Our target is bacterial elongation factor Ts, the nucleotide exchange factor for elongation factor Tu, and our starting design is an 80-residue helical minibinder.

Target sequence: MAAATSDDIKRLREETSCGVIDCKKALEEAKGDFNKAKEFLRKRGLEMAAKKSDRAVKEGRVETYIHTGNKIGVLVEVNCETDFVARNEDFCRFSREVAMHIAAMAPENVPALLQQLFVREPGKSIQDLLNELVAKIGENIVVSRFMRFKVGE

Starting design: MSLKEFEELIKFFNKNFKKFKKGDKAFHKKMDREFQKFNNKFLKLFESGEFTEELQELAKAFLKHMLKYLKFMRKFAEKQ

The predicted pose of the binder on its target:
């Protein structure tokens, strides 16, 4: 039926952070339907992350974000299994982006945060981003806690 | 971009919600394009400015409606 196009594969790679082979297979399985392929890859990432969800996480980092104007500040703890991953660039970038997102969206708690759509890329929830990171890195990763201060609150 | 512009987009979506629920492909493509355009403008404003109370309320409203849209789109993708 429908063939995967190179433009669709490139776009799917950019939107899902999956490899070329996985994106091509997803498009072929979805018969060229871009949104079906994207959902297939999201669910696969969820399944891969679920396999690691019981692993203890004792390492990690505390990330900070102060928004322009210095009226809003955030601290967030993101944990992983090893100190090696705690220094990994993808892990650190995720932590910084989550901190910025918390500043913007003021979630009530971690469960609410995980269900929010990511402000930088609202086609994905924070949980989706976390699942993608776990799938890529291969360690369990948890957003453990955060604090958000806003001047005058 | 302003809260008024965002509210007008949401009113348009709600007015045509029946087409959205029926899985009308042309309507879904139009709404995806409009939300993506709105999101790009919002993100640029968000990243370049201070968090005013108006911007924060806009961001919360935007995410709430985008989540509703995303949930429906995912249901259609699963059933096809």
């Amino acid at each position: 039926m429908a063939a995967a196009t190179s433009d669709d594969i490139k776009r799917l790679r950019e939107e899902t952070s999956c490899g070329v082979i996985d994106c091509k297979k997803a498009l072929e399985e979805a018969k060229g339907d871009f949104n079906k392929a994207k959902e297939f890859l999201r669910k696969r990432g969820l399944e891969m992350a679920a396999k690691k969800s019981d692993r203890a996480v004792k390492e990690g980092r505390v990330e900070t974000y102060i928004h322009t104007g210095n009226k809003i500040g955030v601290l967030v703890e993101v944990n992983c299994e090893t100190d090696f991953v705690a220094r990994n660039e993808d892990f650190c970038r995720f932590s910084r982006e989550v901190a910025m997102h918390i500043a913007a969206m003021a979630p009530e708690n971690v469960p609410a945060l995980l269900q929010q759509l990511f402000v930088r890329e609202p086609g994905k929830s924070i949980q989706d981003l976390l699942n993608e990171l776990v799938a890529k890195i291969g360690e369990n990763i948890v957003v453990s806690r955060f604090m958000r201060f806003k001047v005058g609150e | 971009m302003s809260l008024k512009e965002f509210e007008e987009l949401i009113k348009f979506f709600n007015k045509n919600f029946k087409k959205f629920k029926k899985g009308d492909k042309a309507f879904h493509k139009k709404m995806d394009r409009e939300f993506q355009k709105f999101n790009n403008k919002f993100l640029k404003l968000f990243e370049s400015g201070e968090f005013t109370e108006e911007l924060q309320e806009l961001a919360k409203a935007f995410l709430k409606h985008m989540l509703k849209y995303l949930k429906f789109m995912r249901k259609f993708a699963e059933k096809q």

How does it sit? The binder's second helix lies against target Met100, Ala104 and the loop around Val119 to Pro122. The binder's next loop reaches target His67 and Ile72, and its third helix runs past target Met105 and Leu117 to a charged patch around Glu39. All structures and outcomes here are computed, and none has been confirmed by experiment.

What happens with p.Leu63Gln, where a third-helix leucine rests against target Met105, Leu117 and Pro122? Predicted affinity increases greatly, and this candidate becomes the best design so far. The glutamine still touches Met105 and Leu117 and now hydrogen-bonds to the Leu117 backbone, while binder Asn39 and Phe46 also gain hydrogen bonds. An amide that reaches exposed backbone while keeping nonpolar contact probably suits this spot.

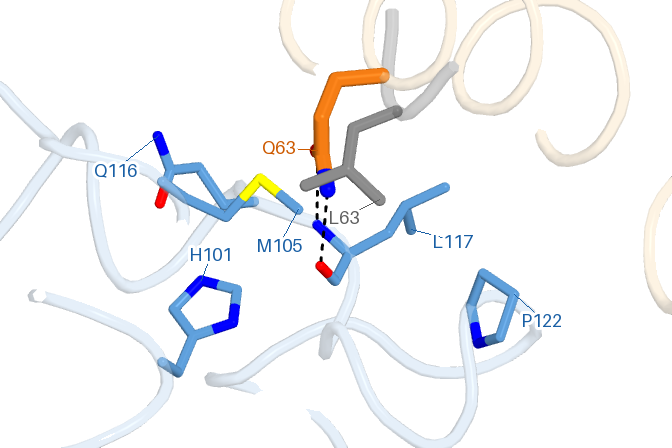
The p.Leu63Gln swap near target Met105, Leu117 and Pro122, with the old side chain gray, the new one orange and target residues blue. The close-ups each come from a single predicted structure, whose polar contacts are dashed; the discussion ignores those that don't recur across predictions.

How about p.Met66Ile, a turn along the helix, where methionine touches target Leu117 and Pro122? The modelled interface deteriorates. Isoleucine keeps only Leu117, and salt bridges from binder Arg74 and Glu78 are lost. The shorter, branched side chain may lack the reach this site needs.

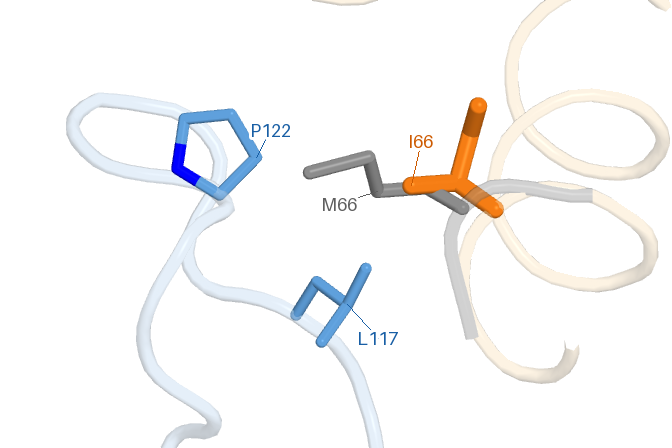
The p.Met66Ile swap beside target Leu117 and Pro122.

What does p.Gln63Thr do, given that the glutamine contacts target Met105 and Leu117 and bonds to the latter's backbone? Predicted binding is sharply reduced. Threonine only grazes those residues and makes no such bond. It too is polar, but apparently too short to bridge the gap.

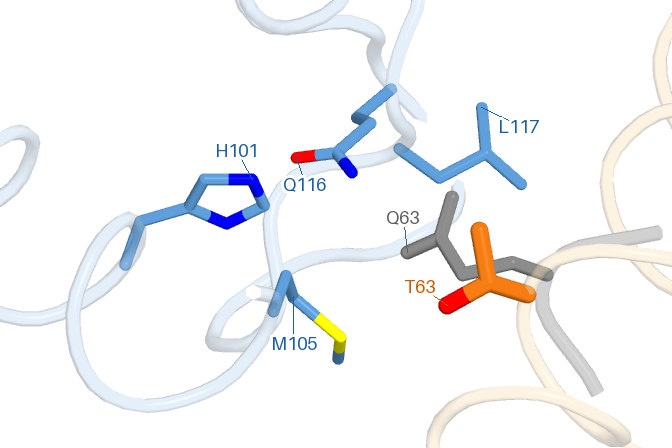
The p.Gln63Thr swap with target Met105, Gln116 and Leu117.

Now consider binder Arg74, which lies against target Glu39 and Arg42, forms salt bridges with Glu39 and Asp128, and bonds to the Gly123 backbone. How does p.Arg74Tyr fare? It is strongly disfavored by the calculation. Tyrosine still touches Glu39 and Arg42 but loses the salt bridges and hydrogen bond. These evidently matter more than any relief from removing a positive charge near Arg42.

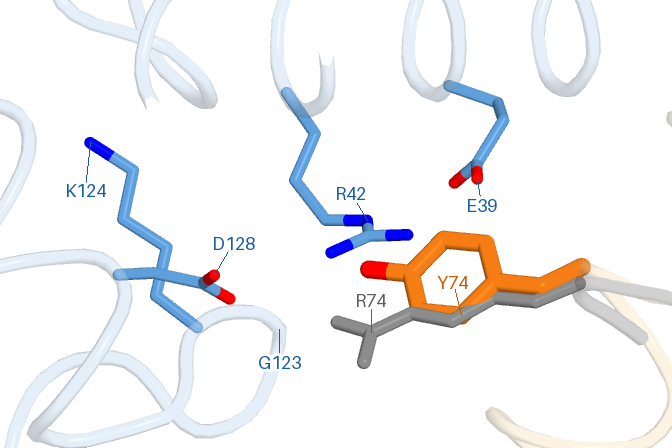
The p.Arg74Tyr swap among target Glu39, Arg42, Gly123 and Asp128.

In the second helix, binder Asn39 bonds to the backbone of target Val119 and touches Pro122. What follows from p.Asn39His? Predicted binding is essentially unchanged, so asparagine stays. Histidine makes the same contacts, suggesting that either hydrogen-bonding group can do the job.

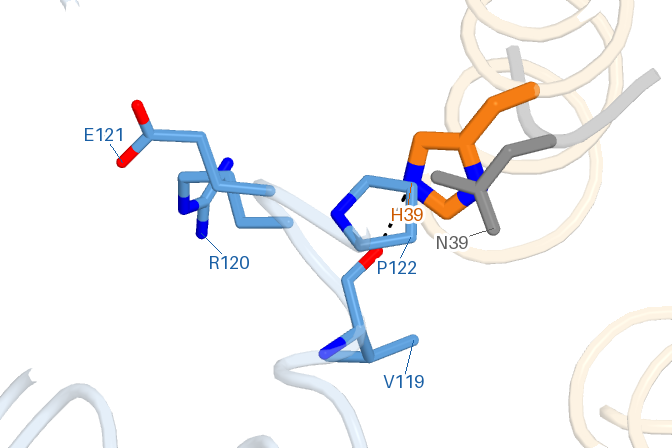
The p.Asn39His swap along the target loop from Val119 to Pro122.

What would you expect of p.Phe42Trp, which enlarges a ring resting on target Met105 and Val119? The modelled interface improves, and the tryptophan joins the best design so far. It keeps Val119 but loses Met105, while farther off binder Lys29 and Asp32 engage target Arg11. The local contacts do not explain the gain, though a small shift in the binder's seating might.

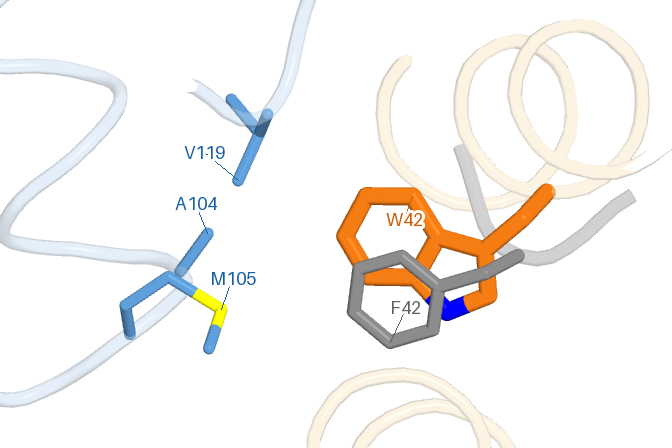
The p.Phe42Trp swap near target Ala104, Met105 and Val119.

In the binder's loop, Phe51 sits on target Ile72 and Ala104. Where does p.Phe51Leu leave us? Predicted affinity holds about level, and the swap is not kept. Leucine touches the same residues, so an aromatic ring seems optional here.

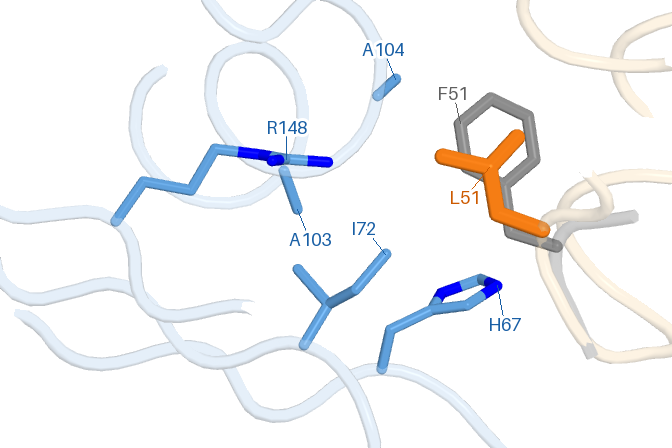
The p.Phe51Leu swap beside target His67, Ile72 and Ala104.

What about p.Leu67Lys, which puts a charge where the binder's leucine meets target Leu117? The calculation shows no real preference, and leucine remains. Lysine also lies against Leu117, presumably using its hydrocarbon stem while its charged tip stays in water.

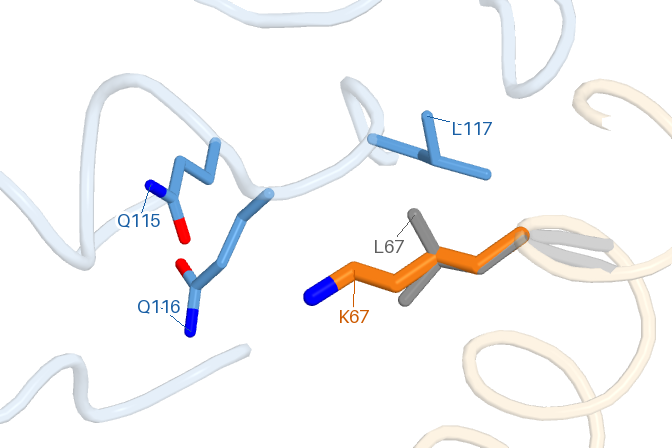
The p.Leu67Lys swap next to target Gln115, Gln116 and Leu117.

And p.Phe51Met, a flexible chain in place of the ring on target Ile72 and Ala104? The modelled interface is about as good as before, and phenylalanine is retained. Methionine preserves both contacts, so this patch appears to accept nonpolar side chains of several shapes.

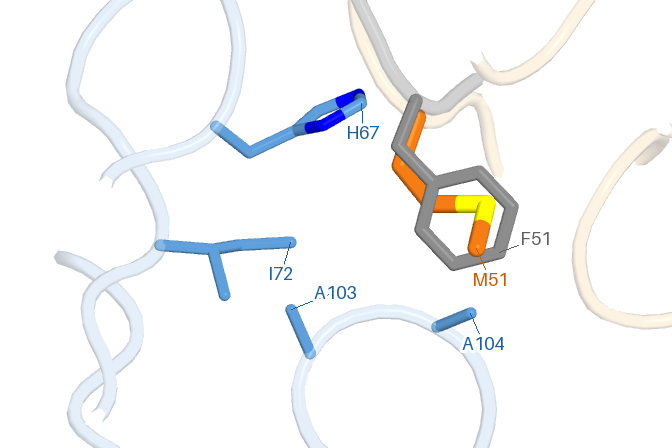
The p.Phe51Met swap facing target Ile72, Ala103 and Ala104.

Near the binder's end, Glu78 forms a salt bridge with target Lys43 but also sits close to the negative Glu39. Which way does p.Glu78Leu go? Predicted affinity increases, making this candidate the best design so far. Leucine settles against target Glu39 and Phe40, and binder Arg74 regains a bond to the Gly123 backbone that had lapsed when Trp42 arrived. Nonpolar contact and less repulsion plausibly outweigh the lost salt bridge. The distant contacts with target Arg11 disappear, so they seem dispensable.

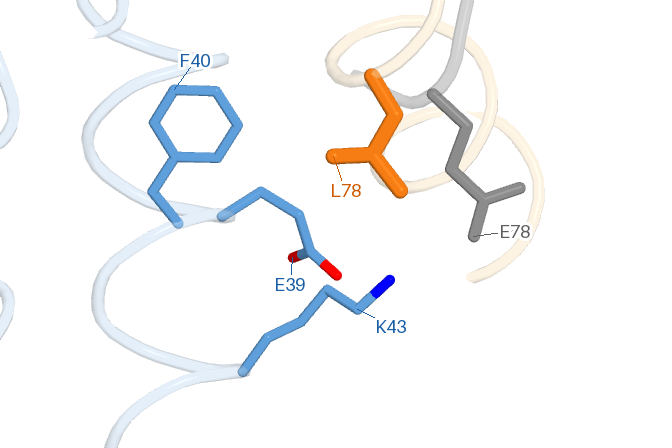
The p.Glu78Leu swap with target Glu39, Phe40 and Lys43.

Next door, binder Ala77 touches target Asn35. How does p.Ala77Glu play out? This swap is expected to hurt. Glutamate keeps the Asn35 contact but comes close to target Asp33, and binder Leu78 loses touch with Phe40. Repulsion between acids is a likely cause, despite a new salt bridge from binder Lys25 to Asp33.

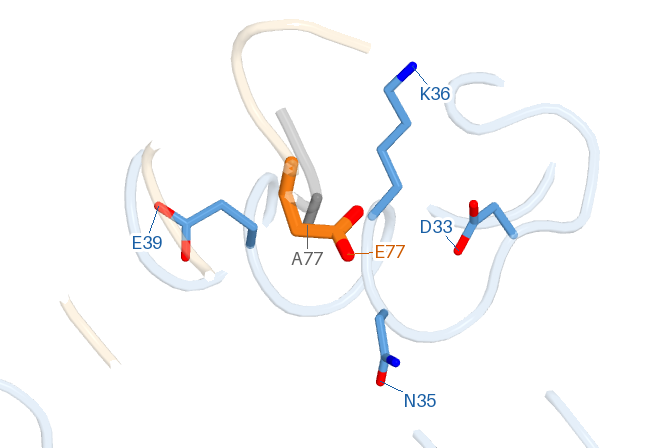
The p.Ala77Glu swap near target Asp33, Asn35 and Glu39.

Binder Leu43 leans on target Arg120, so what comes of p.Leu43Phe? Predicted binding stays much the same, and we keep leucine. The ring additionally reaches target Met100 and Val119, but binder Glu47 loses its salt bridge to Arg120. The gain and loss may cancel.

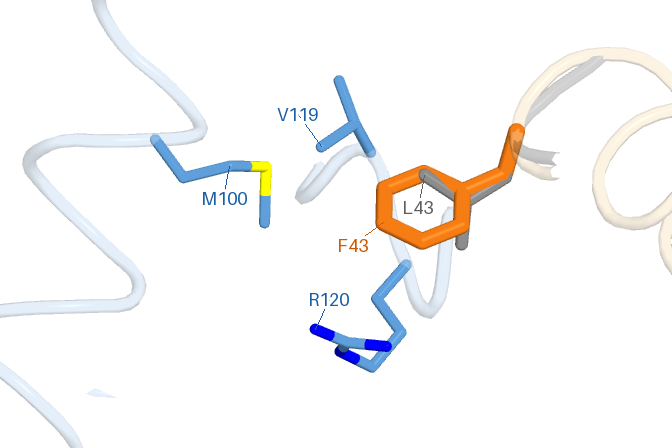
The p.Leu43Phe swap against target Met100, Val119 and Arg120.

What of p.Arg74Gln, replacing the arginine that links target Glu39, Asp128 and the Gly123 backbone? Predicted affinity decreases. Glutamine merely touches Glu39, without the salt bridges or backbone bond. Together with the tyrosine result, this points to a need for a long, positively charged side chain.

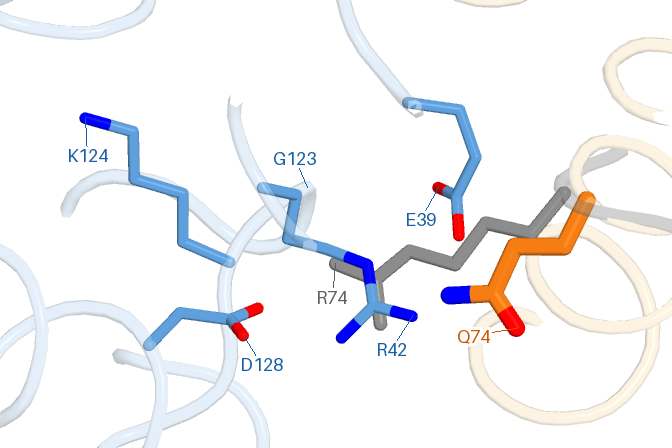
The p.Arg74Gln swap amid target Glu39, Arg42, Gly123 and Asp128.

Binder Gln63 now touches target Met105, Gln116 and Leu117, still bonding to the Leu117 backbone. What is your guess for p.Gln63Arg? The modelled interface deteriorates badly. Arginine bonds to the backbones of both Leu117 and Val119, yet its side-chain contact moves from Gln116 and Leu117 to Val119. Hydrogen bonding alone is thus insufficient, and glutamine's size and neutrality probably matter too.

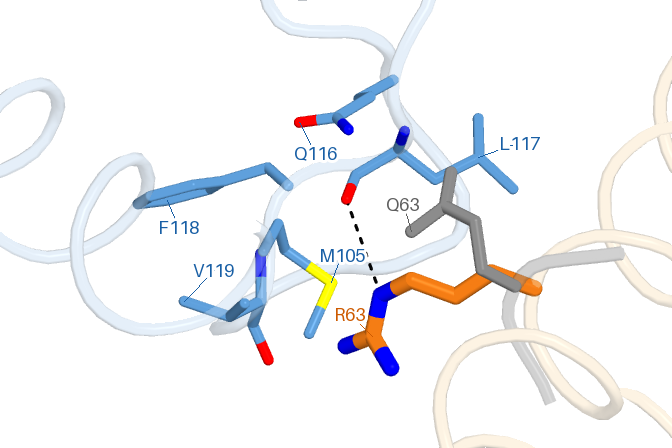
The p.Gln63Arg swap by target Met105, Gln116, Leu117 and Val119.

Early in the third helix, binder Gln56 only brushes target Lys150. What does p.Gln56Leu bring? Predicted binding is greatly reduced. Leucine finds target Met105 and Ala106, but binder Trp42, Leu43 and Phe46 lose their respective contacts with Val119, Arg120 and Met100. The new contact may come at the price of unseating the second helix.

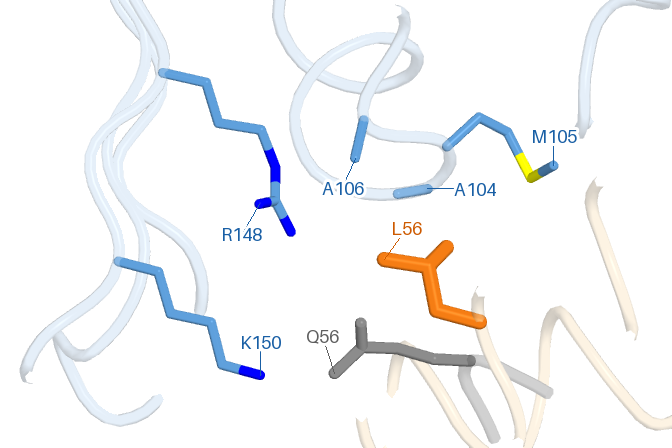
The p.Gln56Leu swap near target Met105, Ala106 and Lys150.

Binder Phe62 rests on target Pro122, so how is p.Phe62Trp received? The calculation disfavors it heavily. Tryptophan holds no consistent contact with the target. Aromatic rings often sit well on proline, but this larger one perhaps cannot fit in the orientation required.

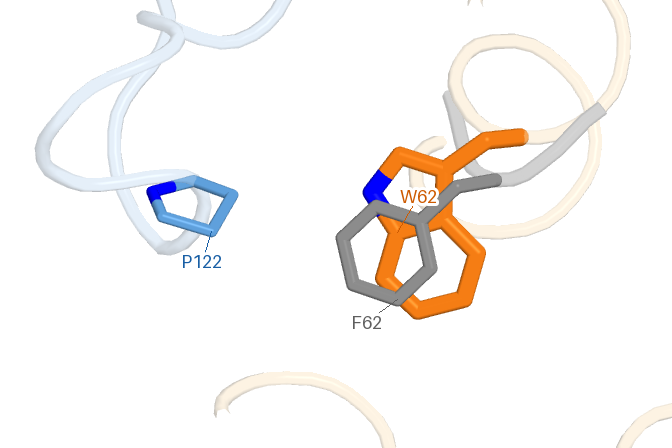
The p.Phe62Trp swap opposite target Pro122.

How does p.Leu43Ile compare with the leucine lying against target Arg120? Predicted affinity hardly moves, and leucine stays in place. Isoleucine touches target Val119 instead. As with phenylalanine, the position seems tolerant of different nonpolar side chains.

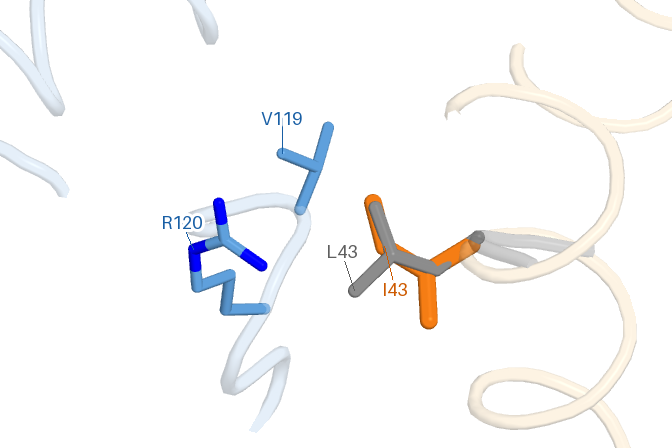
The p.Leu43Ile swap beside target Val119 and Arg120.

Binder Phe46 nestles against target His67, Met100 and Ala104, with a backbone hydrogen bond to His67. What happens with p.Phe46Lys? Predicted binding falls steeply, and the calculation can no longer place the binder with confidence. There are no reliable new contacts to inspect, but trading a ring for a charge on this largely nonpolar patch probably removes an anchor.

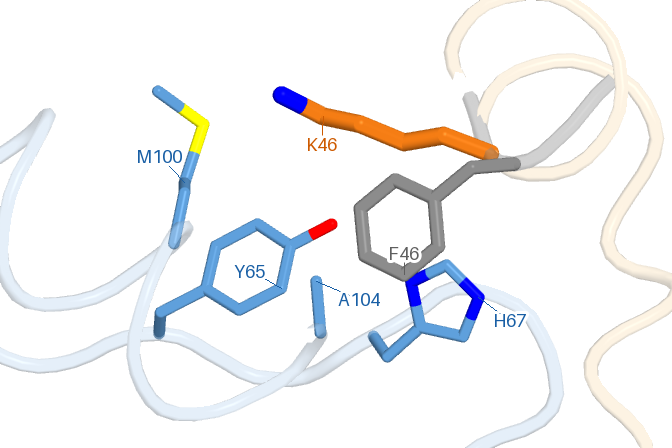
The p.Phe46Lys swap with target Tyr65, His67, Met100 and Ala104.

The best design overall carries p.Phe42Trp + p.Leu63Gln + p.Glu78Leu. Its interface is modelled with confidence, and its predicted binding is much improved over the start.

Final design: MSLKEFEELIKFFNKNFKKFKKGDKAFHKKMDREFQKFNNKWLKLFESGEFTEELQELAKAFQKHMLKYLKFMRKFALKQ

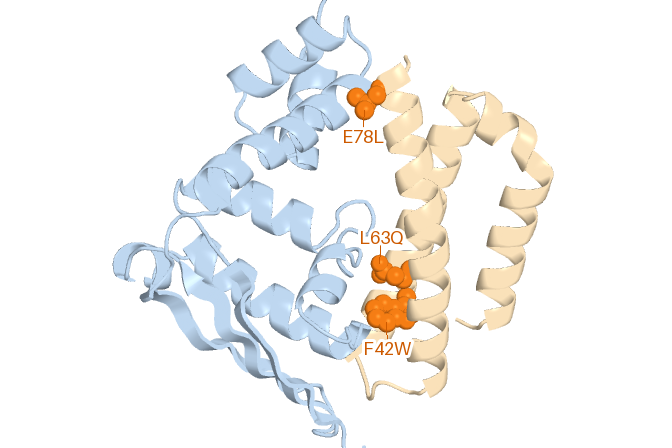
The whole final complex, with the target pale blue, the binder pale orange and the side chains that differ from the start as orange spheres.

So what does this target want from a binder? The predictions favor a glutamine at binder position 63 to meet the backbone of target Leu117, and an arginine at 74 to pair with target Glu39 and Asp128. Around these they favor phenylalanine at 46 on target Met100 and Ala104, phenylalanine at 62 on Pro122, tryptophan at 42 by Val119, methionine at 66, and leucine at 78 against Glu39 and Phe40. There is latitude elsewhere in the binder: 43 and 51 take various nonpolar side chains, 39 takes asparagine or histidine, and 67 takes leucine or lysine.

The predictions argue against acids at binder positions 77 and 78, which face the target's own acids, and against lysine at 46 or a neutral replacement at 74. They also disfavor threonine or arginine at 63, isoleucine at 66, tryptophan at 62 and leucine at 56. In these models, a new contact is worth having only if the rest of the interface stays well seated.